A nanobody against glycine cleavage system H protein

The target is the H protein of the Propionibacterium glycine cleavage system. Its site combines a stretch of strands, carrying several acidic side chains, with neighbouring loops and a largely nonpolar helical patch.

Target sequence: MDIPAELRYSIEHEWVRIDGSVARIGVTAYATSALGDIVYVSLPTVGSSVVAQDACGELESTKSVSDLFAPVSGVVTSVNNAVIENPESIGTDPYGEGWLFDVELSDPSQVDTLLNASGYAAHVEQQG

Starting nanobody: QVQLVESVGGLVQPGDSLRLSCAASGPTFRIYAMAWFRQVPGKEREFVSHIRALGRTFYADSVEGRFTISRDSAKRTVYLQMNTLAPEDTAAYYCAASLRDYISYGIEEDYDSWGQGTLVTVSS

The two are predicted to dock like this:
Amino acid sequence: MDIPAELRYSIEHEWVRIDGSVARIGVTAYATSALGDIVYVSLPTVGSSVVAQDACGELESTKSVSDLFAPVSGVVTSVNNAVIENPESIGTDPYGEGWLFDVELSDPSQVDTLLNASGYAAHVEQQG
Amino acid sequence: QVQLVESVGGLVQPGDSLRLSCAASGPTFRIYAMAWFRQVPGKEREFVSHIRALGRTFYADSVEGRFTISRDSAKRTVYLQMNTLAPEDTAAYYCAASLRDYISYGIEEDYDSWGQGTLVTVSS
Repeated sequence: MDIPAELRYSIEHEWVRIDGSVARIGVTAYATSALGDIVYVSLPTVGSSVVAQDACGELESTKSVSDLFAPVSGVVTSVNNAVIENPESIGTDPYGEGWLFDVELSDPSQVDTLLNASGYAAHVEQQG
Repeated sequence: QVQLVESVGGLVQPGDSLRLSCAASGPTFRIYAMAWFRQVPGKEREFVSHIRALGRTFYADSVEGRFTISRDSAKRTVYLQMNTLAPEDTAAYYCAASLRDYISYGIEEDYDSWGQGTLVTVSS
């Protein structure tokens, strides 16, 4: 399973890419494999605040459902409208075009509490 | 280990209402969803209702419009309001919780914790 080394990860299978004070957030290839064909995504509203570890959206496939959790706190600065219109792209390119939303970090220290790639790989293996 | 405790069920007449509750206790594991299942003796346990953390709900066709699943604002308690009860609703009702994020809401094997069950009897 592809787990890019440069990203940080939550135990709820979100990835975080940092660019300055902005965090880009998506779900991992493991999450998309577990869901199957994604048919619906609900994302937080631009301008709203999200709180680390709180649910802020959801993903649904033909066979399962998941809540989307915010891996970090901050204000949502953008959402990927392309995946709202075509949710299946989340599964085909989860780390690229399948990104979900951007957050202007309110507490940058939260990034240090996230898993690195090897820690996330261990987490995935333990879930079985 | 998360423990689930259902309220006492009961014996009611056709057309009556009954509200069940289920409280979760134990370690601070995140509960991603809670659900109700039911079982008539000699039959497989069947899905009744499911509620997600953000409040989205799902129902079996047989109860939709009559039953309502809800949770209080503290999130560790789930309720099942059962209206317009009929003899075919007689069953043991089980509360369930998922400690995993990605599940199929109608599949009992996808739930990690279960209550002991509470009997609801709808008499003639």

Numbering runs sequentially along each chain, without an antibody scheme. Nothing here is measured: the structures are predicted, and a computed score decides each outcome. Each variant is made from and compared with the reference, the best design so far, which is initially the starting nanobody.

Y32F, in CDR1, is predicted to weaken binding. The tyrosine lies against target E12 and F69 and hydrogen bonds to E12, whereas the variant cannot be placed reliably. Phenylalanine lacks only the hydroxyl, which suggests that this bond matters.

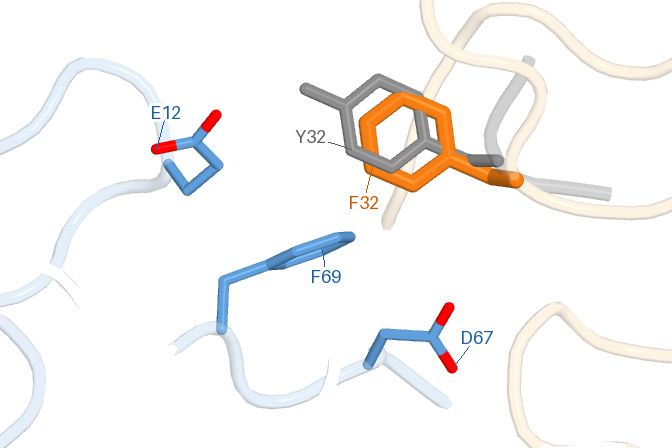
Y32F beside target E12, D67 and F69, with the old side chain gray, the new one orange and target residues blue. The close-ups each come from a single predicted structure, whose polar contacts are dashed; the description keeps to bonds found in a majority of the models.

R52D, in CDR2, brings a large predicted loss. The arginine runs along target V65, S66 and D67 and forms a salt bridge with D67. The variant has no dependable pose, plausibly because aspartate gives up that reach and sets one acid near another.

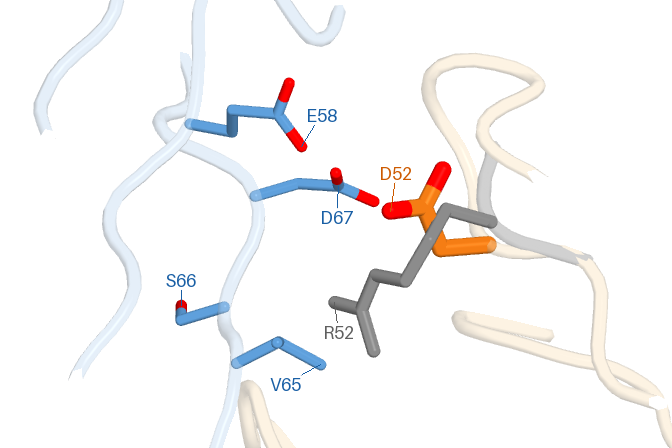
R52D, overlaid on the reference pose, with target E58, V65, S66 and D67.

A variant combining L54V in CDR2 with D101G and S104H in CDR3 is inferior by the score. In the reference, L54 rests on target A55 and G57, D101 hydrogen bonds to target S66 and the D67 backbone, and S104 bonds to the backbone of target K63. The new arrangement is uncertain, and no single substitution can be blamed.

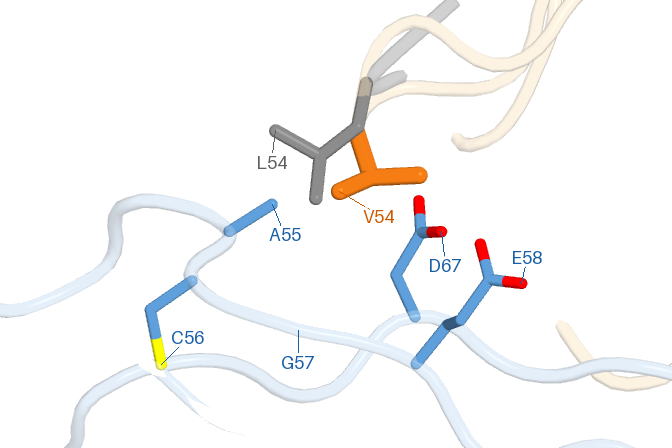
L54V with target A55, C56, G57, E58 and D67.

D101Q gives a large predicted gain and becomes the reference. The aspartate, despite its hydrogen bonds, holds a negative charge close to target D67. Glutamine gives up the bond to the D67 backbone but keeps the one to S66, and it settles against target E12, bonding to its backbone. Relief of repulsion and the new contact probably both contribute.

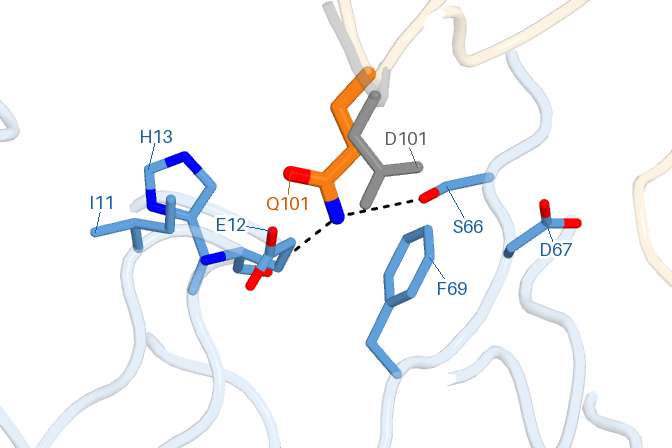
D101Q among target E12, H13, S66 and D67.

With Q101G, the nanobody is expected to be a much weaker binder. Glycine has no side chain to link target E12 and S66, and no convincing pose emerges. Since glycine is also uncharged, glutamine seems to offer more than the mere absence of an acid, although added loop flexibility could play a part.

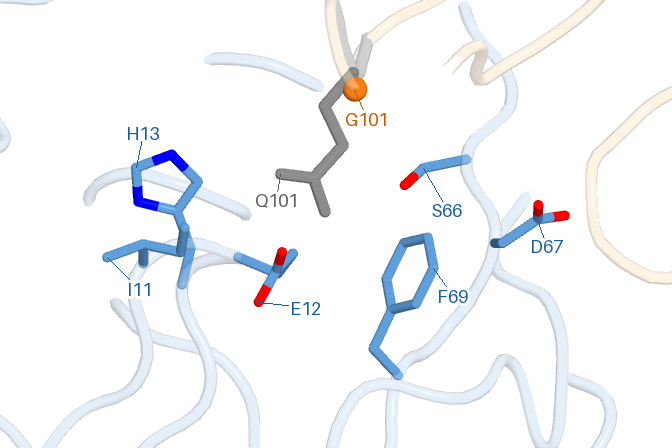
Q101G, overlaid on the reference pose, near target E12, H13, S66 and D67.

L54I is superior by the score and is carried forward. Leucine in the reference covers target A55, C56 and G57; isoleucine covers these too, touches D67 and hydrogen bonds to it through its own backbone. Nearby, binder R52 gains a salt bridge to target E58 but leaves S66, and binder A53 meets target F69. Binder R56 loses its packing on target E58 and its salt bridge to E60. The differently branched side chain appears to reseat CDR2 as a whole.

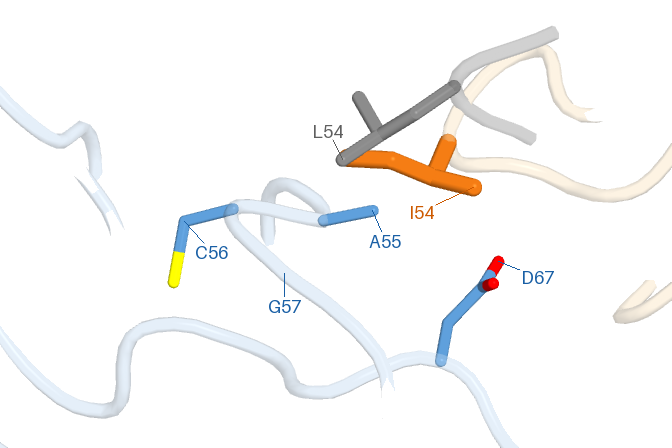
L54I against target A55, C56, G57 and D67.

Q101D, which restores the starting residue, is predicted to weaken binding greatly. Glutamine's bonds to target E12 and S66 give way to a complex too uncertain to read. This agrees with the earlier comparison: a short acid seems poorly suited here, whichever of the two side chains occupies binder position 54.

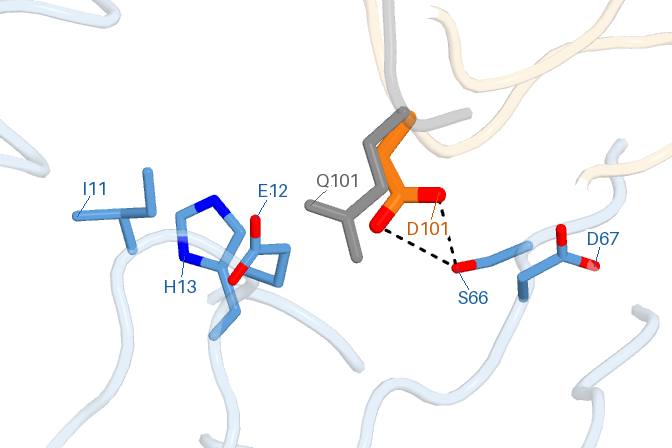
Q101D with target I11, E12, H13, S66 and D67.

S104Q leaves the score essentially unchanged, so serine stays. Its hydrogen bond to the backbone of target K63 is replaced by glutamine packing against S64 in the same target loop, apparently an even trade.

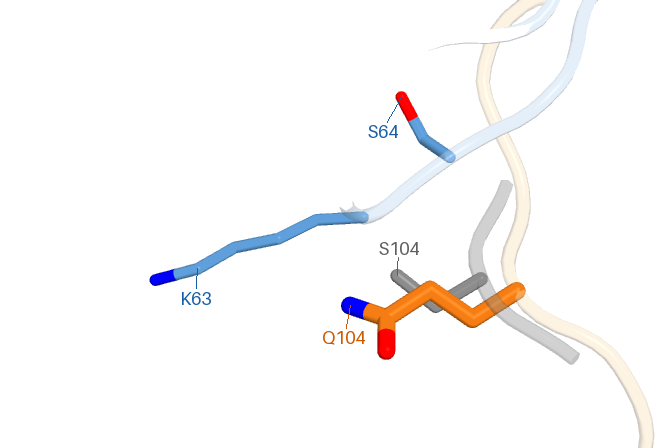
S104Q beside target K63 and S64.

Y105F, in CDR3, is level with the reference and is not kept. Either ring rests on target V65, so the hydroxyl seems to add little to this nonpolar contact.

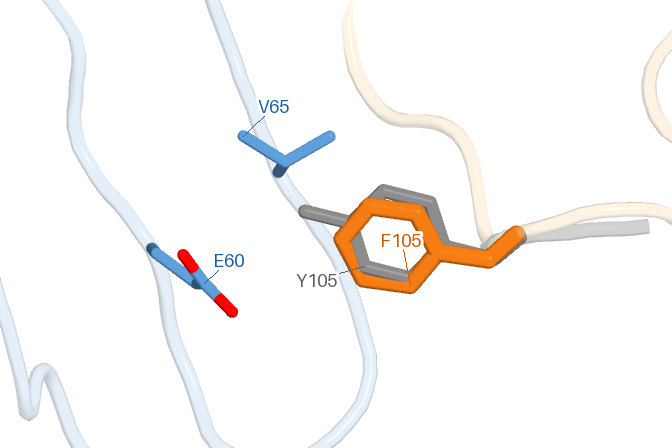
Y105F near target E60 and V65.

Q101E produces a predicted loss. Glutamate still touches target E12 and bonds to S66, but it loses the bond to the E12 backbone and brings its charge near target E14. The two side chains are almost the same shape, which points to chemistry: the amide can donate a hydrogen bond, while the carboxylate cannot and is repelled by nearby acids.

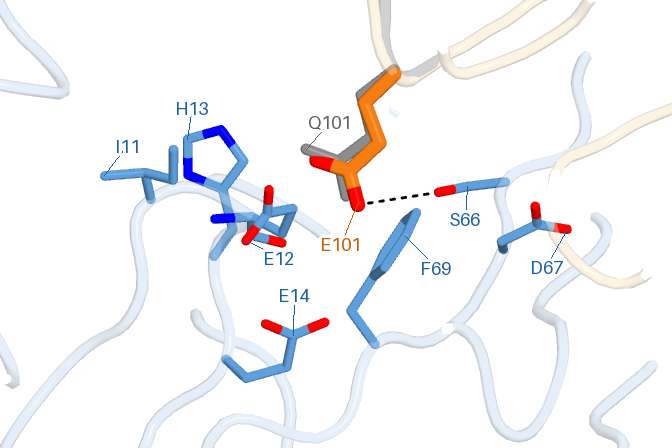
Q101E among target E12, E14, S66 and D67.

Y32H is far inferior by the score. Histidine stays against target F69 but loses both the packing and the hydrogen bond with E12, and binder A53 parts from F69. Taken with Y32F, this suggests that a ring alone is insufficient and that tyrosine's hydroxyl supplies the reach to E12.

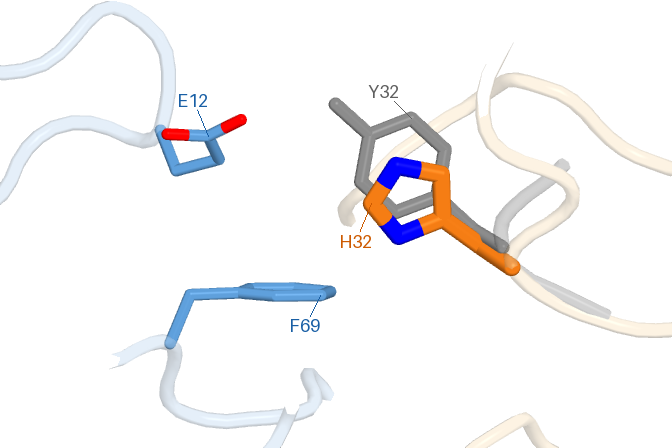
Y32H with target E12 and F69.

For R30Y, also in CDR1, the predicted loss is large. Arginine forms a salt bridge with target E12, bonds to the Q53 backbone and lies against Q53 and F69; tyrosine retains only F69. Binder Y32 also loses its hold on target E12, and binder A53 its contact with F69, so the arginine probably helps position its neighbours.

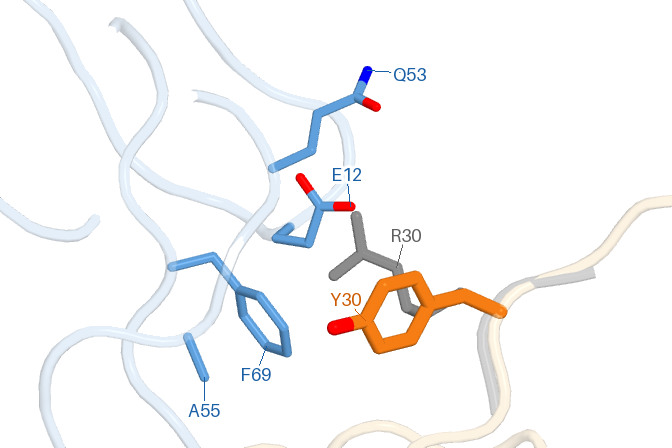
R30Y near target E12, Q53, A55 and F69.

Together, F58K, Y102F and I103M are predicted to strengthen binding, and all three enter the reference. Binder position 58, in CDR2, has no consistent target contact before or after. In CDR3, F102 keeps the tyrosine's contacts with target H13, A34, L35 and S66 and adds A31, while M103 preserves the main-chain hydrogen bond to target V65. A less polar ring may suit the helical patch, but no variant isolates its contribution.

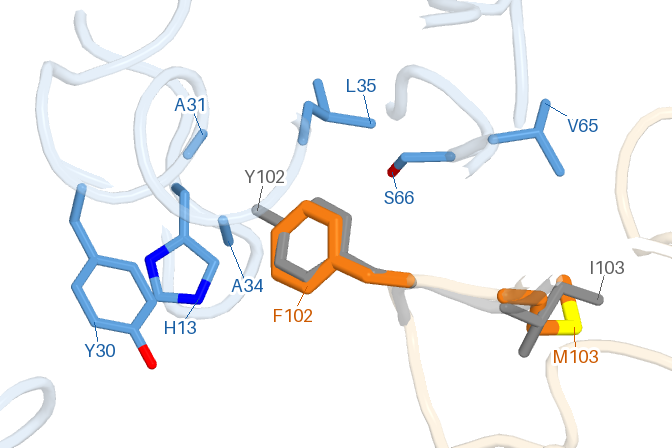
Y102F and I103M with target H13, A31, A34, L35, V65 and S66.

S104Q, made on this new reference, yields a predicted gain and is retained. This time glutamine keeps the hydrogen bond that serine makes to the backbone of target K63, and also packs against that residue. Adding a contact, where earlier it exchanged one, may explain the difference; the altered neighbours perhaps present it differently to the target loop.

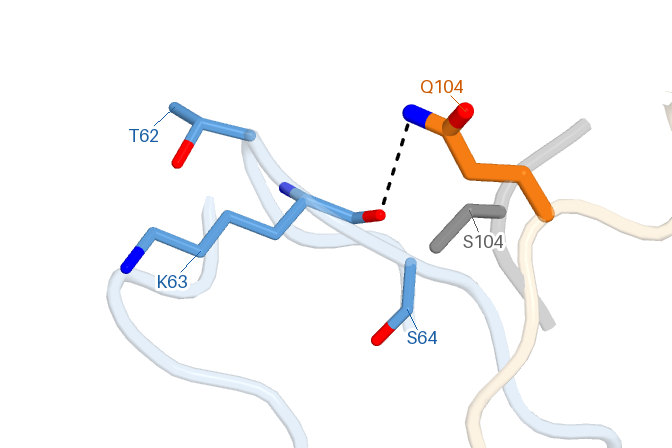
S104Q beside target T62, K63 and S64.

The Q101Y variant is expected to be a weaker binder. In place of glutamine's link between target E12 and S66, tyrosine bonds to the backbones of E12 and D67, touches E12, H13, S66 and F69, and bonds to S66 through its own backbone. Binder F102 leaves target S66 and gains Y30. These richer contacts do not explain the result, though the bulky ring may strain the loop.

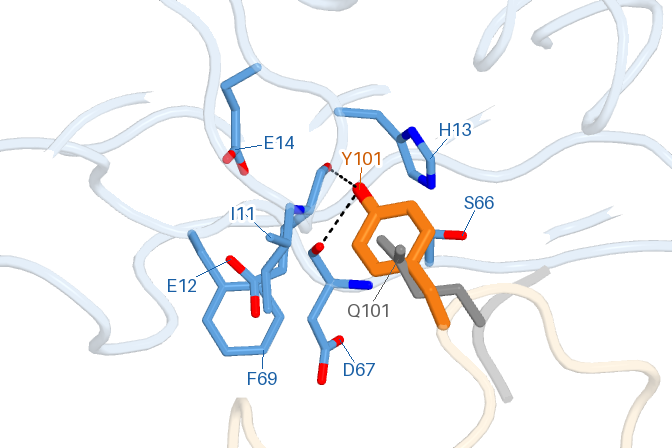
Q101Y among target E12, H13, S66, D67 and F69.

I54N is predicted to weaken binding sharply. Asparagine keeps the contacts with target D67 and adds side-chain hydrogen bonds to E58 and D67, but it abandons A55, C56 and G57. The new polar bonds, which must compete with water, apparently cannot repay the lost nonpolar packing.

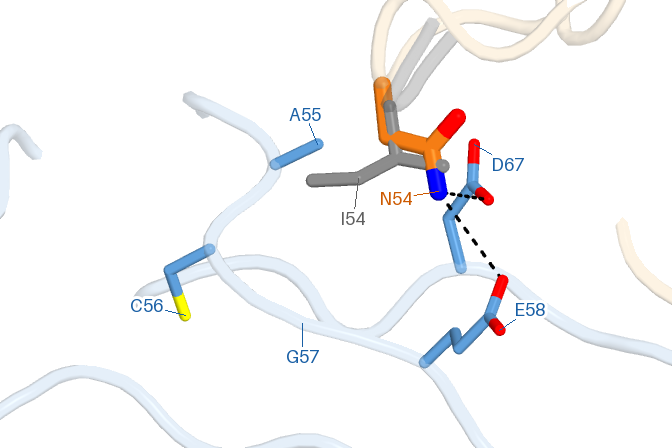
I54N with target A55, C56, G57, E58 and D67.

F29Y, in CDR1, is inferior by the score. Phenylalanine leans on target I11, whereas tyrosine makes no lasting contact with the target. The added hydroxyl may be unwelcome at this small hydrophobic contact.

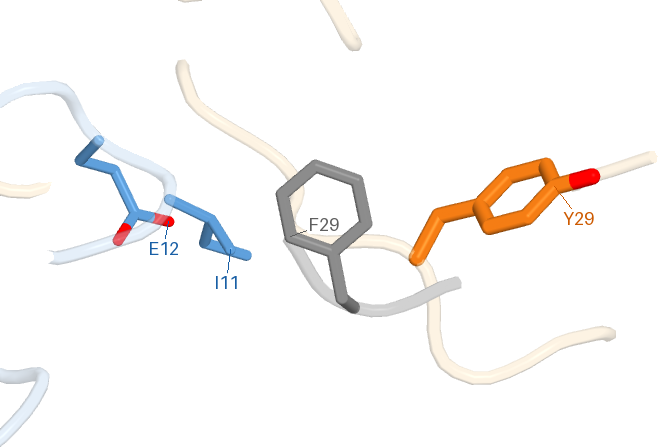
F29Y near target I11 and E12.

The best design overall carries L54I, F58K, D101Q, Y102F, I103M and S104Q. It has a confidently modelled interface and is expected to be a much stronger binder than the starting nanobody.

Final nanobody: QVQLVESVGGLVQPGDSLRLSCAASGPTFRIYAMAWFRQVPGKEREFVSHIRAIGRTKYADSVEGRFTISRDSAKRTVYLQMNTLAPEDTAAYYCAASLRQFMQYGIEEDYDSWGQGTLVTVSS

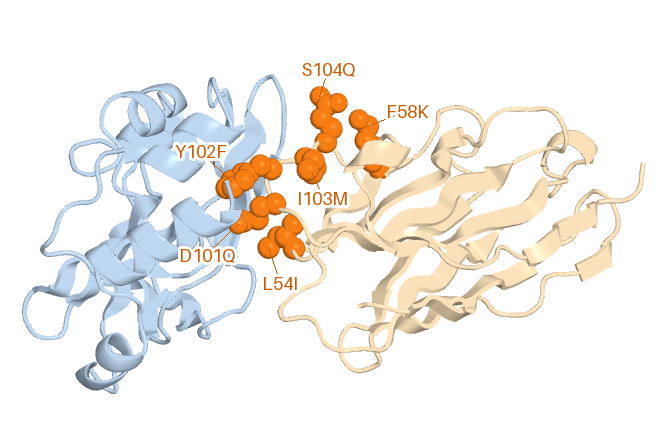
The whole final complex, with the target pale blue, the nanobody pale orange and side chains that differ from the start as orange spheres.

The predictions favor a binder that meets this target's acids with arginines and neutral hydrogen bond donors. In CDR1, that means R30 and Y32 against target E12 and F69, with F29 on target I11. In CDR2, it means R52 pairing with target E58 and D67, and a hydrophobic side chain at 54, with isoleucine the best of those tried, covering target A55 to G57.

In CDR3, they favor glutamine at 101, linking target E12 and S66, over an acid, glycine or tyrosine. The favored design also lays an aromatic ring at 102 on the helical patch and pairs the backbone of 102 and 103 with target V65. Glutamine at 104 helps in the setting where it holds target K63, and either tyrosine or phenylalanine serves at 105. The changes to avoid in the binder, by these predictions, are negative charge at 52 or 101, added polarity at 29 or 54, and substitutions at 30 or 32 that release target E12.